Shaping a nanobody against a peptidyl-prolyl cis-trans isomerase

The target, an isomerase from Actinomycetota: MEAVSATSGQKPEIEFPDGPPPADLVITDLVVGDGAEAVPGGTVEVHYVGVEFDTGDEFDSSWGRGESIEFPLRGLIQGWQDGIPGMRVGGRRQLVIPPEQAYGPAGGGHRLSGKTLIFVIDLLATR

The starting nanobody: DVQLQASGGGSVQAGGSLRLSCVASQNIVDRYPTGWYRQVPGSQRERVALIYSIGILYAGSVEGRFTISRDNAKNSIYLQMNNLKPEDSAVYYCRAFRYGDYWGQGTQVTVSS

Predicted structure:
Amino acid sequence: MEAVSATSGQKPEIEFPDGPPPADLVITDLVVGDGAEAVPGGTVEVHYVGVEFDTGDEFDSSWGRGESIEFPLRGLIQGWQDGIPGMRVGGRRQLVIPPEQAYGPAGGGHRLSGKTLIFVIDLLATR
Amino acid sequence: DVQLQASGGGSVQAGGSLRLSCVASQNIVDRYPTGWYRQVPGSQRERVALIYSIGILYAGSVEGRFTISRDNAKNSIYLQMNNLKPEDSAVYYCRAFRYGDYWGQGTQVTVSS
């Protein structure tokens, strides 16, 4: 497994779309990788950053500590489970995730309930 | 400045249960990755259970026996430890981390055979 692009290893800057948040999950490949393909129910090793769509405020990132993280997809929020399969190692993918595939409707017990989230995810490995 | 206070350790026979608690001095439990590590003397701290924004990770050695949870209203995280084994004996530390790196004081867990 090799480094994939000139932007690999660098935290992305997220460009915010104009207008209201999308109703459904939006998947955009920013870089298409050429390695192994993530499959439903697989395990992925990633770097990622997450921001709130409305404010641009960052709520989570693996980049701040320089440590990638290995996750089994089945334990993650639905937007990741639906949005990451098909991604290839070396790729960078943006997900715009509606609340229904993240932390649920407004009024829940989570700070991010009711929020549309933007993630940019680098796939470093998968099995 | 964030302070984390771990508690709930103690001595228990193998097969027993303990519940650890960690209370944060600021409202960070739903804003930072948080969780539990443990350390046996002479070894590095090892991951036990961590909550990230996108999901929860367990060390393989504790999966199915330990459950991490949180209570955002009390700014606390918990570790329910069931079916404890002598190899689970360690000092357990809670952690909150993203840009800052905050560790609680340890709480000793001792499991006798």
């Amino acid at each position: 497994m090799e480094a994939v692009s000139a932007t690999s290893g660098q935290k992305p800057e997220i460009e915010f779309p104009d207008g209201p948040p999308p109703a459904d999950l939006v998947i955009t490949d920013l870089v298409v990788g050429d390695g192994a393909e993530a499959v439903p129910g697989g395990t992925v090793e990633v770097h990622y950053v997450g921001v709130e769509f409305d404010t641009g405020d960052e709520f989570d990132s693996s980049w701040g500590r320089g440590e990638s993280i290995e996750f089994p997809l089945r334990g993650l929020i639905q937007g990741w489970q639906d949005g990451i399969p098909g991604m290839r190692v070396g790729g960078r993918r943006q997900l715009v995730i509606p609340p229904e595939q993240a932390y649920g409707p407004a009024g829940g017990g989570h700070r991010l309930s009711g929020k549309t989230l933007i993630f940019v995810i680098d796939l470093l490995a998968t099995r | 400045d964030v302070q984390l206070q771990a508690s709930g350790g103690g001595s228990v026979q193998a097969g027993g249960s303990l519940r650890l608690s960690c209370v944060a001095s600021q409202n960070i439990v739903d804003r930072y990755p948080t969780g539990w590590y443990r350390q046996v003397p002479g070894s590095q701290r090892e991951r036990v259970a961590l909550i990230y924004s996108i999901g929860i990770l367990y060390a393989g050695s504790v999966e199915g026996r330990f459950t991490i949870s949180r209570d955002n209203a009390k700014n606390s995280i918990y570790l329910q430890m069931n079916n404890l084994k002598p190899e689970d004996s360690a000092v357990y530390y809670c952690r909150a981390f993203r840009y800052g790196d905050y560790w609680g004081q340890g709480t000793q867990v001792t499991v006798s055979s």

The site is a hydrophobic pocket including target Tyr48, Phe71, Leu76, Ile77, Trp80 and Phe119, bordered by Phe59, Asp60, Arg65 and a loop bearing His110 and Arg111. Numbering is sequential along each chain, not an antibody scheme. All structures and binding effects here are computed; none are measured. Mutations are always in the binder, and the starting nanobody is the first lead.

Problem: Predict how valine in place of Pro33 and proline in place of Ile56 shift affinity.

Solution: Upward; affinity likely rises, and both carry forward. Position 33 trades a faint contact with target Asp60 for one with Arg65, while position 56 now grazes target Leu76 as well as Gly75. The benefit may be indirect: binder Asp30 gains packing on target His110 and a hydrogen bond to the Arg111 backbone, although binder Tyr99 loses contacts.

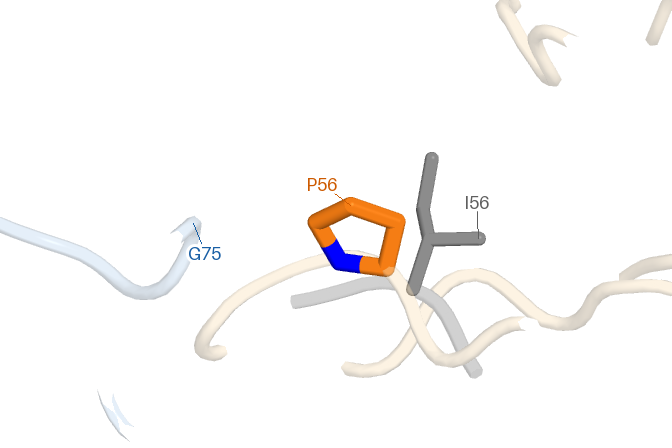
Proline in place of Ile56 near target Gly75, with the old side chain gray, the new orange and the target blue. In every panel, a dashed line is a polar contact in that particular model; the text goes by what most predictions agree on, which may be fewer bonds.

Problem: Are valine in place of Ile28 and proline in place of Asp30 likely to strengthen binding?

Solution: No, they probably weaken it greatly, and no reliable pose emerges. Binder Ile28 has no lasting target contact, so suspicion falls on losing Asp30, whose acidic side chain suits target His110 and Arg111.

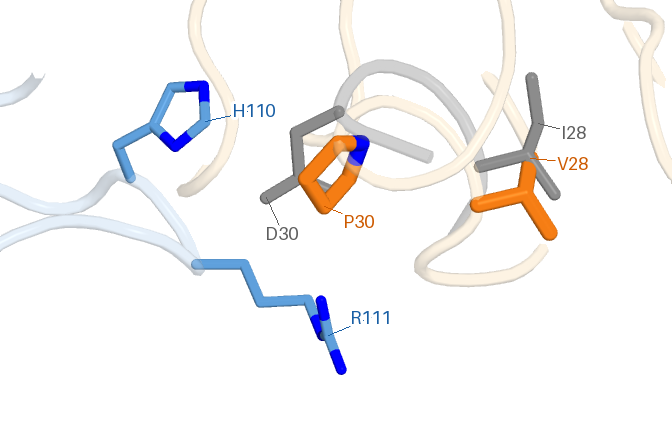
Val28 and Pro30, with target His110 and Arg111.

Problem: With phenylalanine in place of Ser53, lysine in place of Ile54 and lysine in place of Arg98, is the design worse than the current lead?

Solution: Yes, it is predicted to be far worse, with no dependable placement. In the lead, CDR2's Ser53 hydrogen-bonds to target Asp60, CDR3's Arg98 to the backbone of target Glu58 and Phe59, and Ile54 fills the pocket. Burying lysine's charge there is plausibly the heaviest cost.

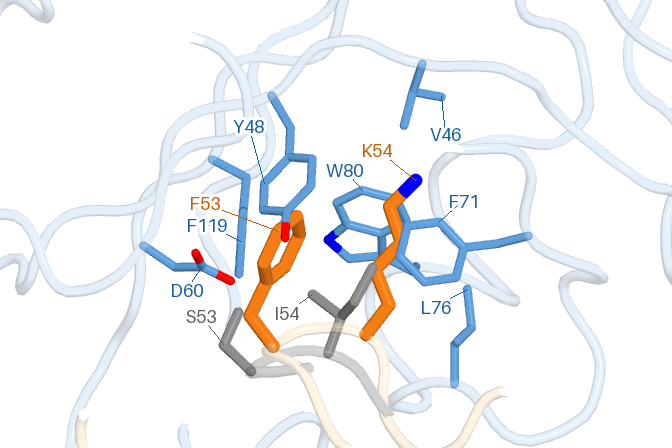
Phe53 and Lys54 laid onto the earlier pose, near target Asp60, Phe71 and Trp80.

Problem: Say whether phenylalanine in place of Val29 and proline in place of Asp30 raise binding.

Solution: They don't; predicted binding falls sharply and the pose is uncertain. Binder Val29 makes no steady target contact. Proline again removes the acid beside target Arg111 and may also constrain CDR1.

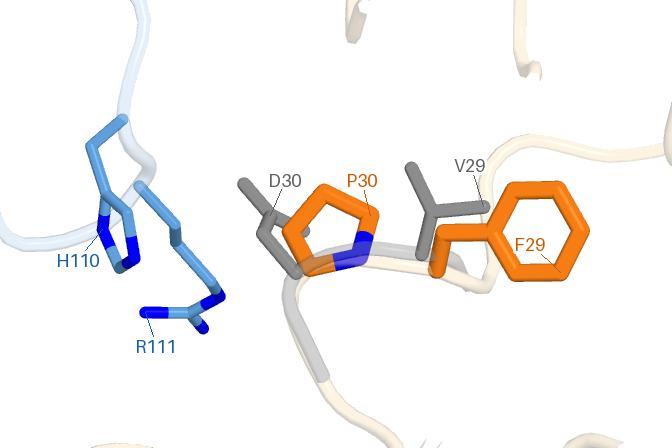
Phe29 and Pro30, with target His110 and Arg111.

Problem: Is binding diminished with proline in place of Asp30 and tyrosine in place of Phe97?

Solution: Yes, heavily, in the model, which cannot place the binder confidently. Tyrosine only adds a hydroxyl to the CDR3 ring resting on target Arg65. Pro30 has now fared badly with three different partners, making it the likelier cause.

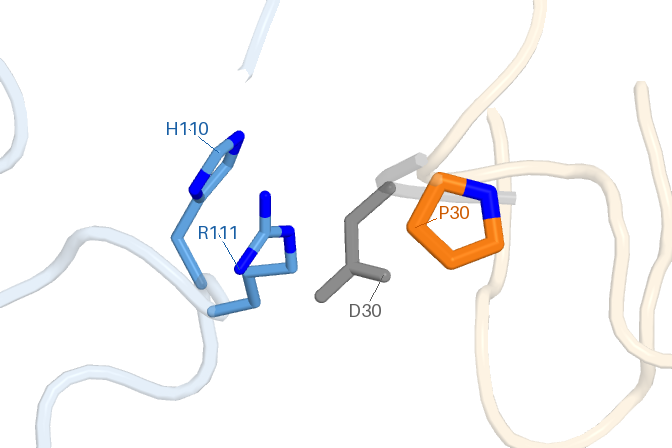
Pro30 beside target His110 and Arg111.

Problem: Which way do serine in place of Arg31, isoleucine in place of Leu57 and lysine in place of Arg98 move affinity?

Solution: Upward, by prediction, and all three join the lead. Ser31 still packs on target Arg111, without arginine's like charge. Ile57 reaches target Ile69 as well as Phe71. Lys98 keeps the hydrogen bond to the target's Phe59 backbone, but loses the one to Glu58 and brings its own charge near Arg111. Relieved repulsion at 31 and broader packing at 57 may outweigh that.

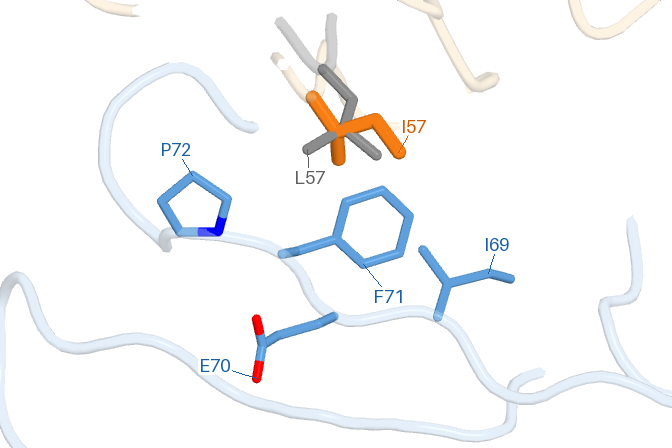
Isoleucine in place of Leu57, beside target Ile69, Glu70, Phe71 and Pro72.

Problem: Are alanine in place of Ser53 and tyrosine in place of Ile54 likely to strengthen binding?

Solution: No, they probably weaken it severely, leaving no trustworthy pose. Alanine lacks the hydroxyl that bonds to target Asp60, and tyrosine's long, polar-tipped ring may not fit where isoleucine meets target Trp80 and Phe119.

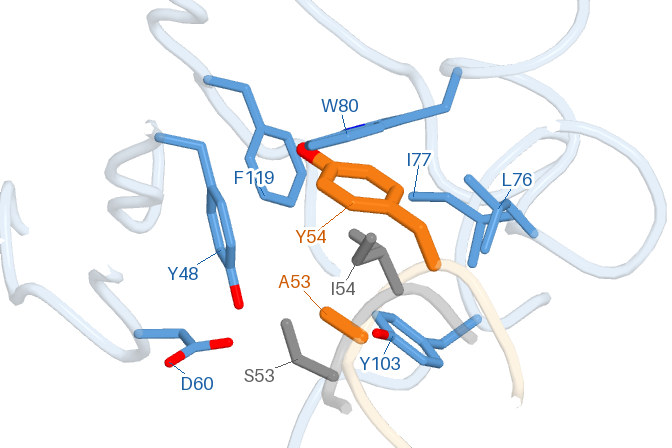
Ala53 and Tyr54 laid onto the earlier pose, near target Asp60, Trp80 and Phe119.

Problem: With alanine in place of Asp30, asparagine in place of Ser31 and serine in place of Phe97, is the design worse than the current lead?

Solution: Yes, far worse in predicted binding. Ala30 and Asn31 merely brush target Arg111, and the contact with His110 goes. Ser97 does not hold target Arg65 as the ring did, and binder Lys98 loses its hydrogen bond. The rim of the interface seems to loosen in several places.

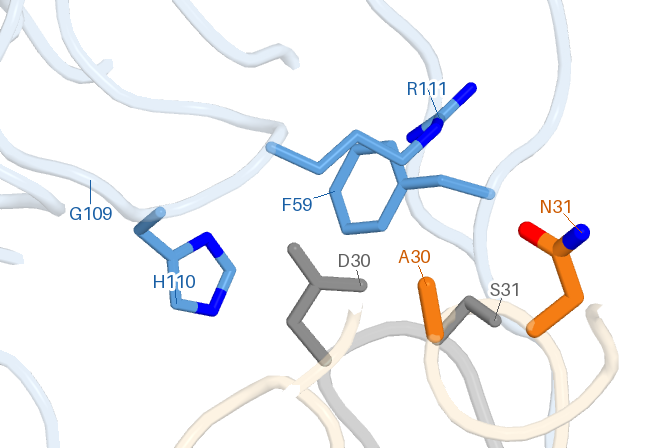
Ala30 and Asn31 near target Gly109, His110 and Arg111.

Problem: Say whether arginine in place of Ile54 and tyrosine in place of Phe97 raise binding.

Solution: They don't; modelled binding drops steeply, with no convincing pose. Arginine, like lysine, brings charge to a hydrophobic pocket, probably a greater disturbance than a hydroxyl beside target Arg65.

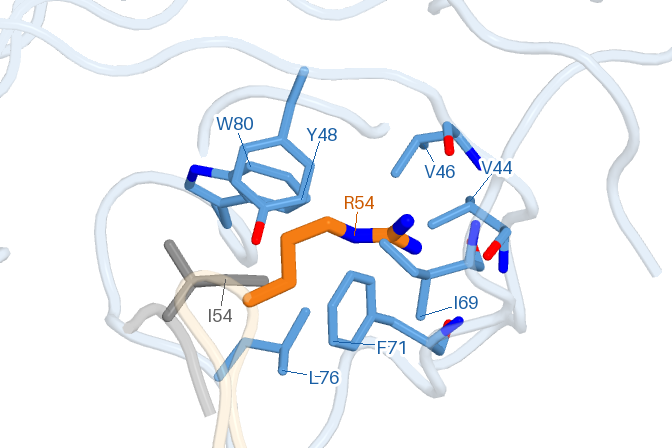
Arg54 laid onto the earlier pose, among target Tyr48, Phe71, Leu76 and Trp80.

Problem: Is binding diminished with tryptophan in place of Tyr52, methionine in place of Ile54 and valine in place of Pro56?

Solution: Yes, greatly, by prediction, and the placement is unresolved. In the lead, Tyr52 lies against target Arg65, Ile69 and Phe71, while Pro56 skims the pocket's edge. All three replacements are hydrophobic, suggesting that CDR2 also needs a particular shape.

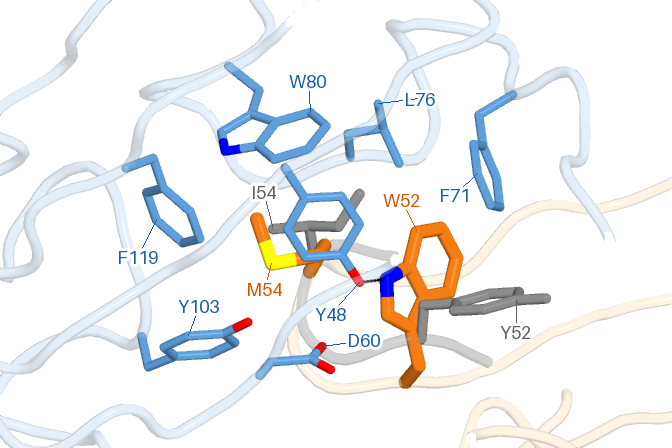
Trp52 and Met54, with target Asp60, Phe71, Leu76 and Trp80.

Problem: Predict how lysine in place of Ser53 and asparagine in place of Ile57 shift affinity.

Solution: Downward; affinity likely plunges, and no firm pose is found. Lysine might pair with target Asp60, but must fit beside Phe59. Asparagine offers a polar amide where isoleucine covered target Ile69 and Phe71. Either could be responsible.

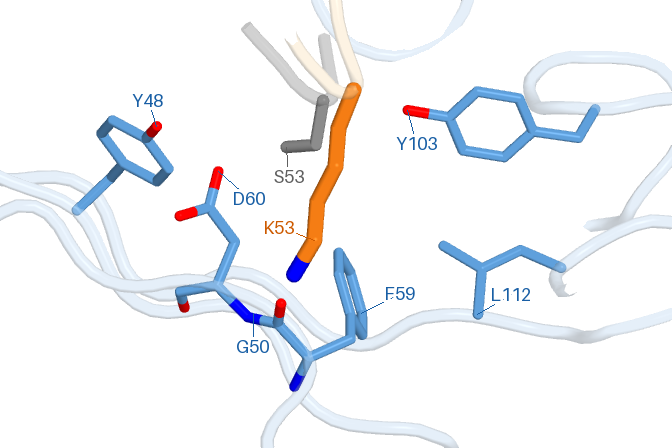
Lys53 laid onto the earlier pose, near target Phe59, Asp60 and Tyr103.

Problem: Are threonine in place of Asp30 and tyrosine in place of Ser53 likely to strengthen binding?

Solution: No, they probably weaken it a great deal, and the pose is unreliable. Threonine removes the negative charge next to target Arg111, while tyrosine may disturb the fit serine had against target Phe59 and Asp60.

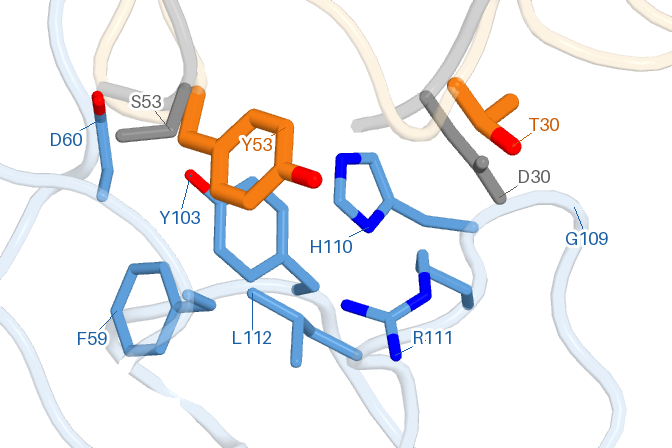
Thr30 and Tyr53, with target Phe59, Asp60, His110 and Arg111.

Problem: With methionine in place of Thr34 and isoleucine in place of Ser53, is the design worse than the current lead?

Solution: No, it is predicted to be better, and becomes the lead. Ile53 gives up the side-chain hydrogen bond to target Asp60, keeps its backbone bond to Tyr103, and extends its packing to His110 and Leu112. Binder Asp30 gains a salt bridge with target Arg111, and Ile54 trades target Leu76 for Tyr48. Wider packing is a plausible explanation, though Met34, with no steady target contact, could help indirectly.

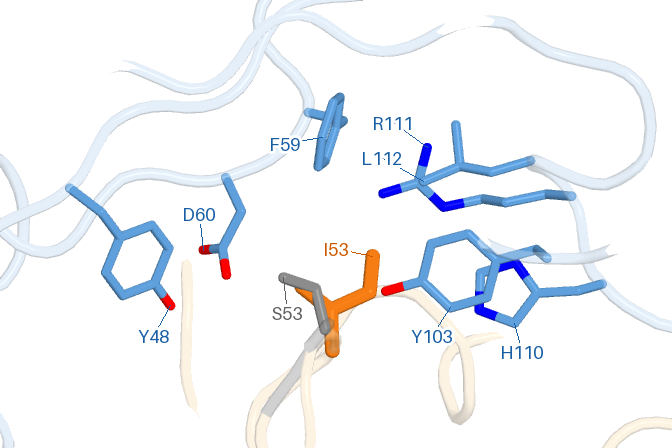
Isoleucine in place of Ser53, among target Phe59, Asp60, His110 and Leu112.

Problem: Say whether phenylalanine in place of Val29, serine in place of Ile53 and tyrosine in place of Phe97 raise binding.

Solution: They don't; computed binding is much lower and the pose shifts. Ser53 regains its bond to target Asp60 but leaves His110 and Leu112. Phe29 grazes target Arg111, and Tyr97 bonds to the target's Gly64 backbone. These additions apparently cannot offset the losses, which include binder Asp30's contact with His110 and its bond to the Arg111 backbone.

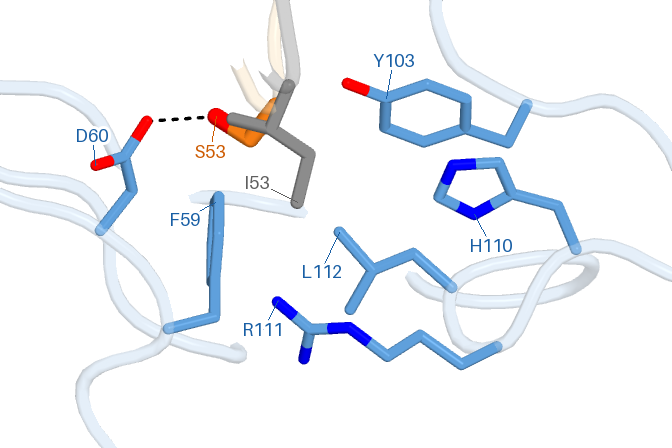
Serine in place of Ile53, near target Asp60, His110 and Leu112.

Problem: Is binding diminished with tryptophan in place of Ile53, isoleucine in place of Pro56 and glutamate in place of Phe97?

Solution: Yes, it is expected to be far weaker. Trp53 adds contact with target Arg111 and a bond to the Phe59 backbone, Glu97 forms a salt bridge with target Arg65, and Ile56 grazes only target Gly75. However, binder Asp30 loses its packing on His110 and Arg111 and its bond to the latter's backbone, perhaps displaced by the tryptophan.

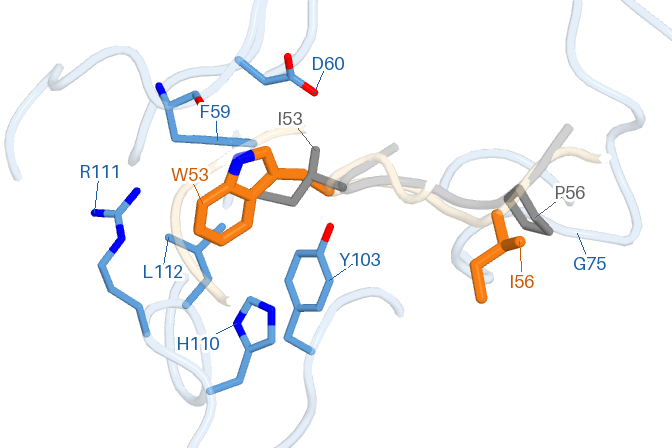
Trp53 and Ile56, with target Phe59, Gly75, His110 and Arg111.

Problem: Which way do isoleucine in place of Tyr52, valine in place of Ile57 and arginine in place of Lys98 move affinity?

Solution: Downward; affinity likely falls a long way, with no credible pose. Arg98 served in earlier leads, so the likelier trouble is shrinking both side chains that cover target Ile69 and Phe71.

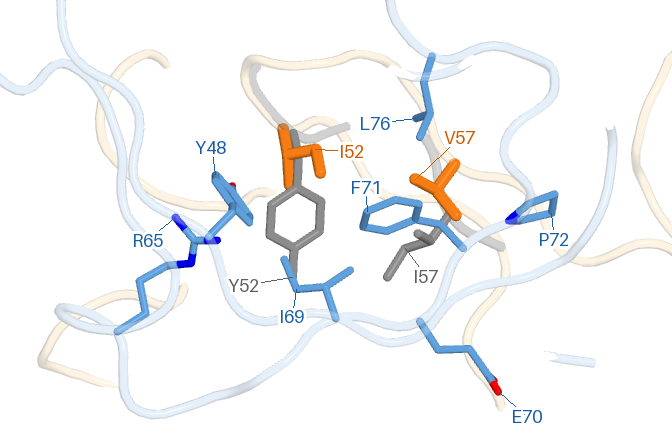
Ile52 and Val57, with target Arg65, Ile69 and Phe71.

Problem: Are tyrosine in place of Ile54 and glutamine in place of Gly55 likely to strengthen binding?

Solution: No, they probably weaken it drastically, and no pose is dependable. Tyrosine again replaces the pocket-filling isoleucine, and glutamine may crowd a spot where glycine skims target Phe71, Gly75 and Leu76.

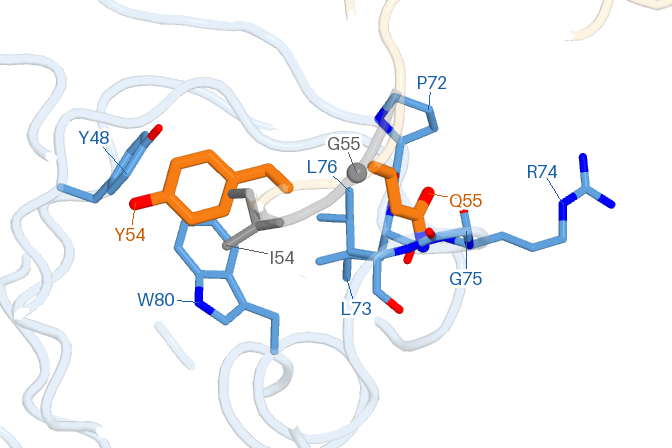
Tyr54 and Gln55 laid onto the earlier pose, near target Tyr48, Gly75, Leu76 and Trp80.

The best design carries Ser31, Val33, Met34, Ile53, Pro56, Ile57 and Lys98. It is predicted to bind far better than the start, with moderate confidence in its interface.

Its sequence: DVQLQASGGGSVQAGGSLRLSCVASQNIVDSYVMGWYRQVPGSQRERVALIYIIGPIYAGSVEGRFTISRDNAKNSIYLQMNNLKPEDSAVYYCRAFKYGDYWGQGTQVTVSS

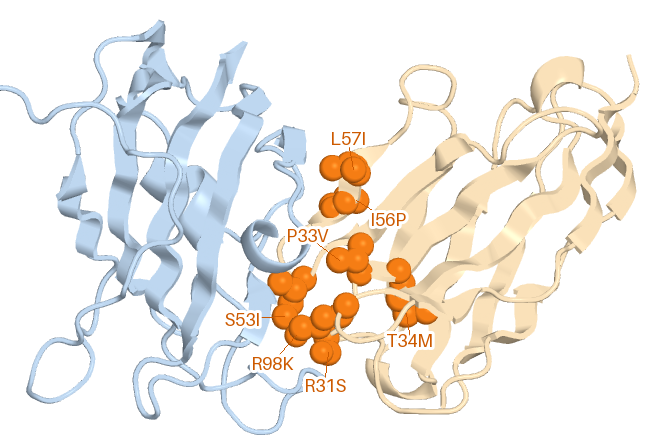
The final complex, target pale blue and binder pale orange, with side chains that differ from the start as orange spheres.

Since mutations always came in groups, each position's role is an inference. The predictions favor a branched, hydrophobic CDR2: Ile54 in the pocket, bonded backbone to backbone with target Ile77; Ile53 reaching target Phe59, His110 and Leu112; and Tyr52 with Ile57 covering target Ile69 and Phe71. At the rim they favor acidic Asp30 and small, neutral Ser31 beside target Arg111, and Phe97 against target Arg65. They disfavor charge or rings at 54, aromatic side chains at 53, replacing Asp30, and adding polar contacts at the expense of Asp30's hold on the target loop.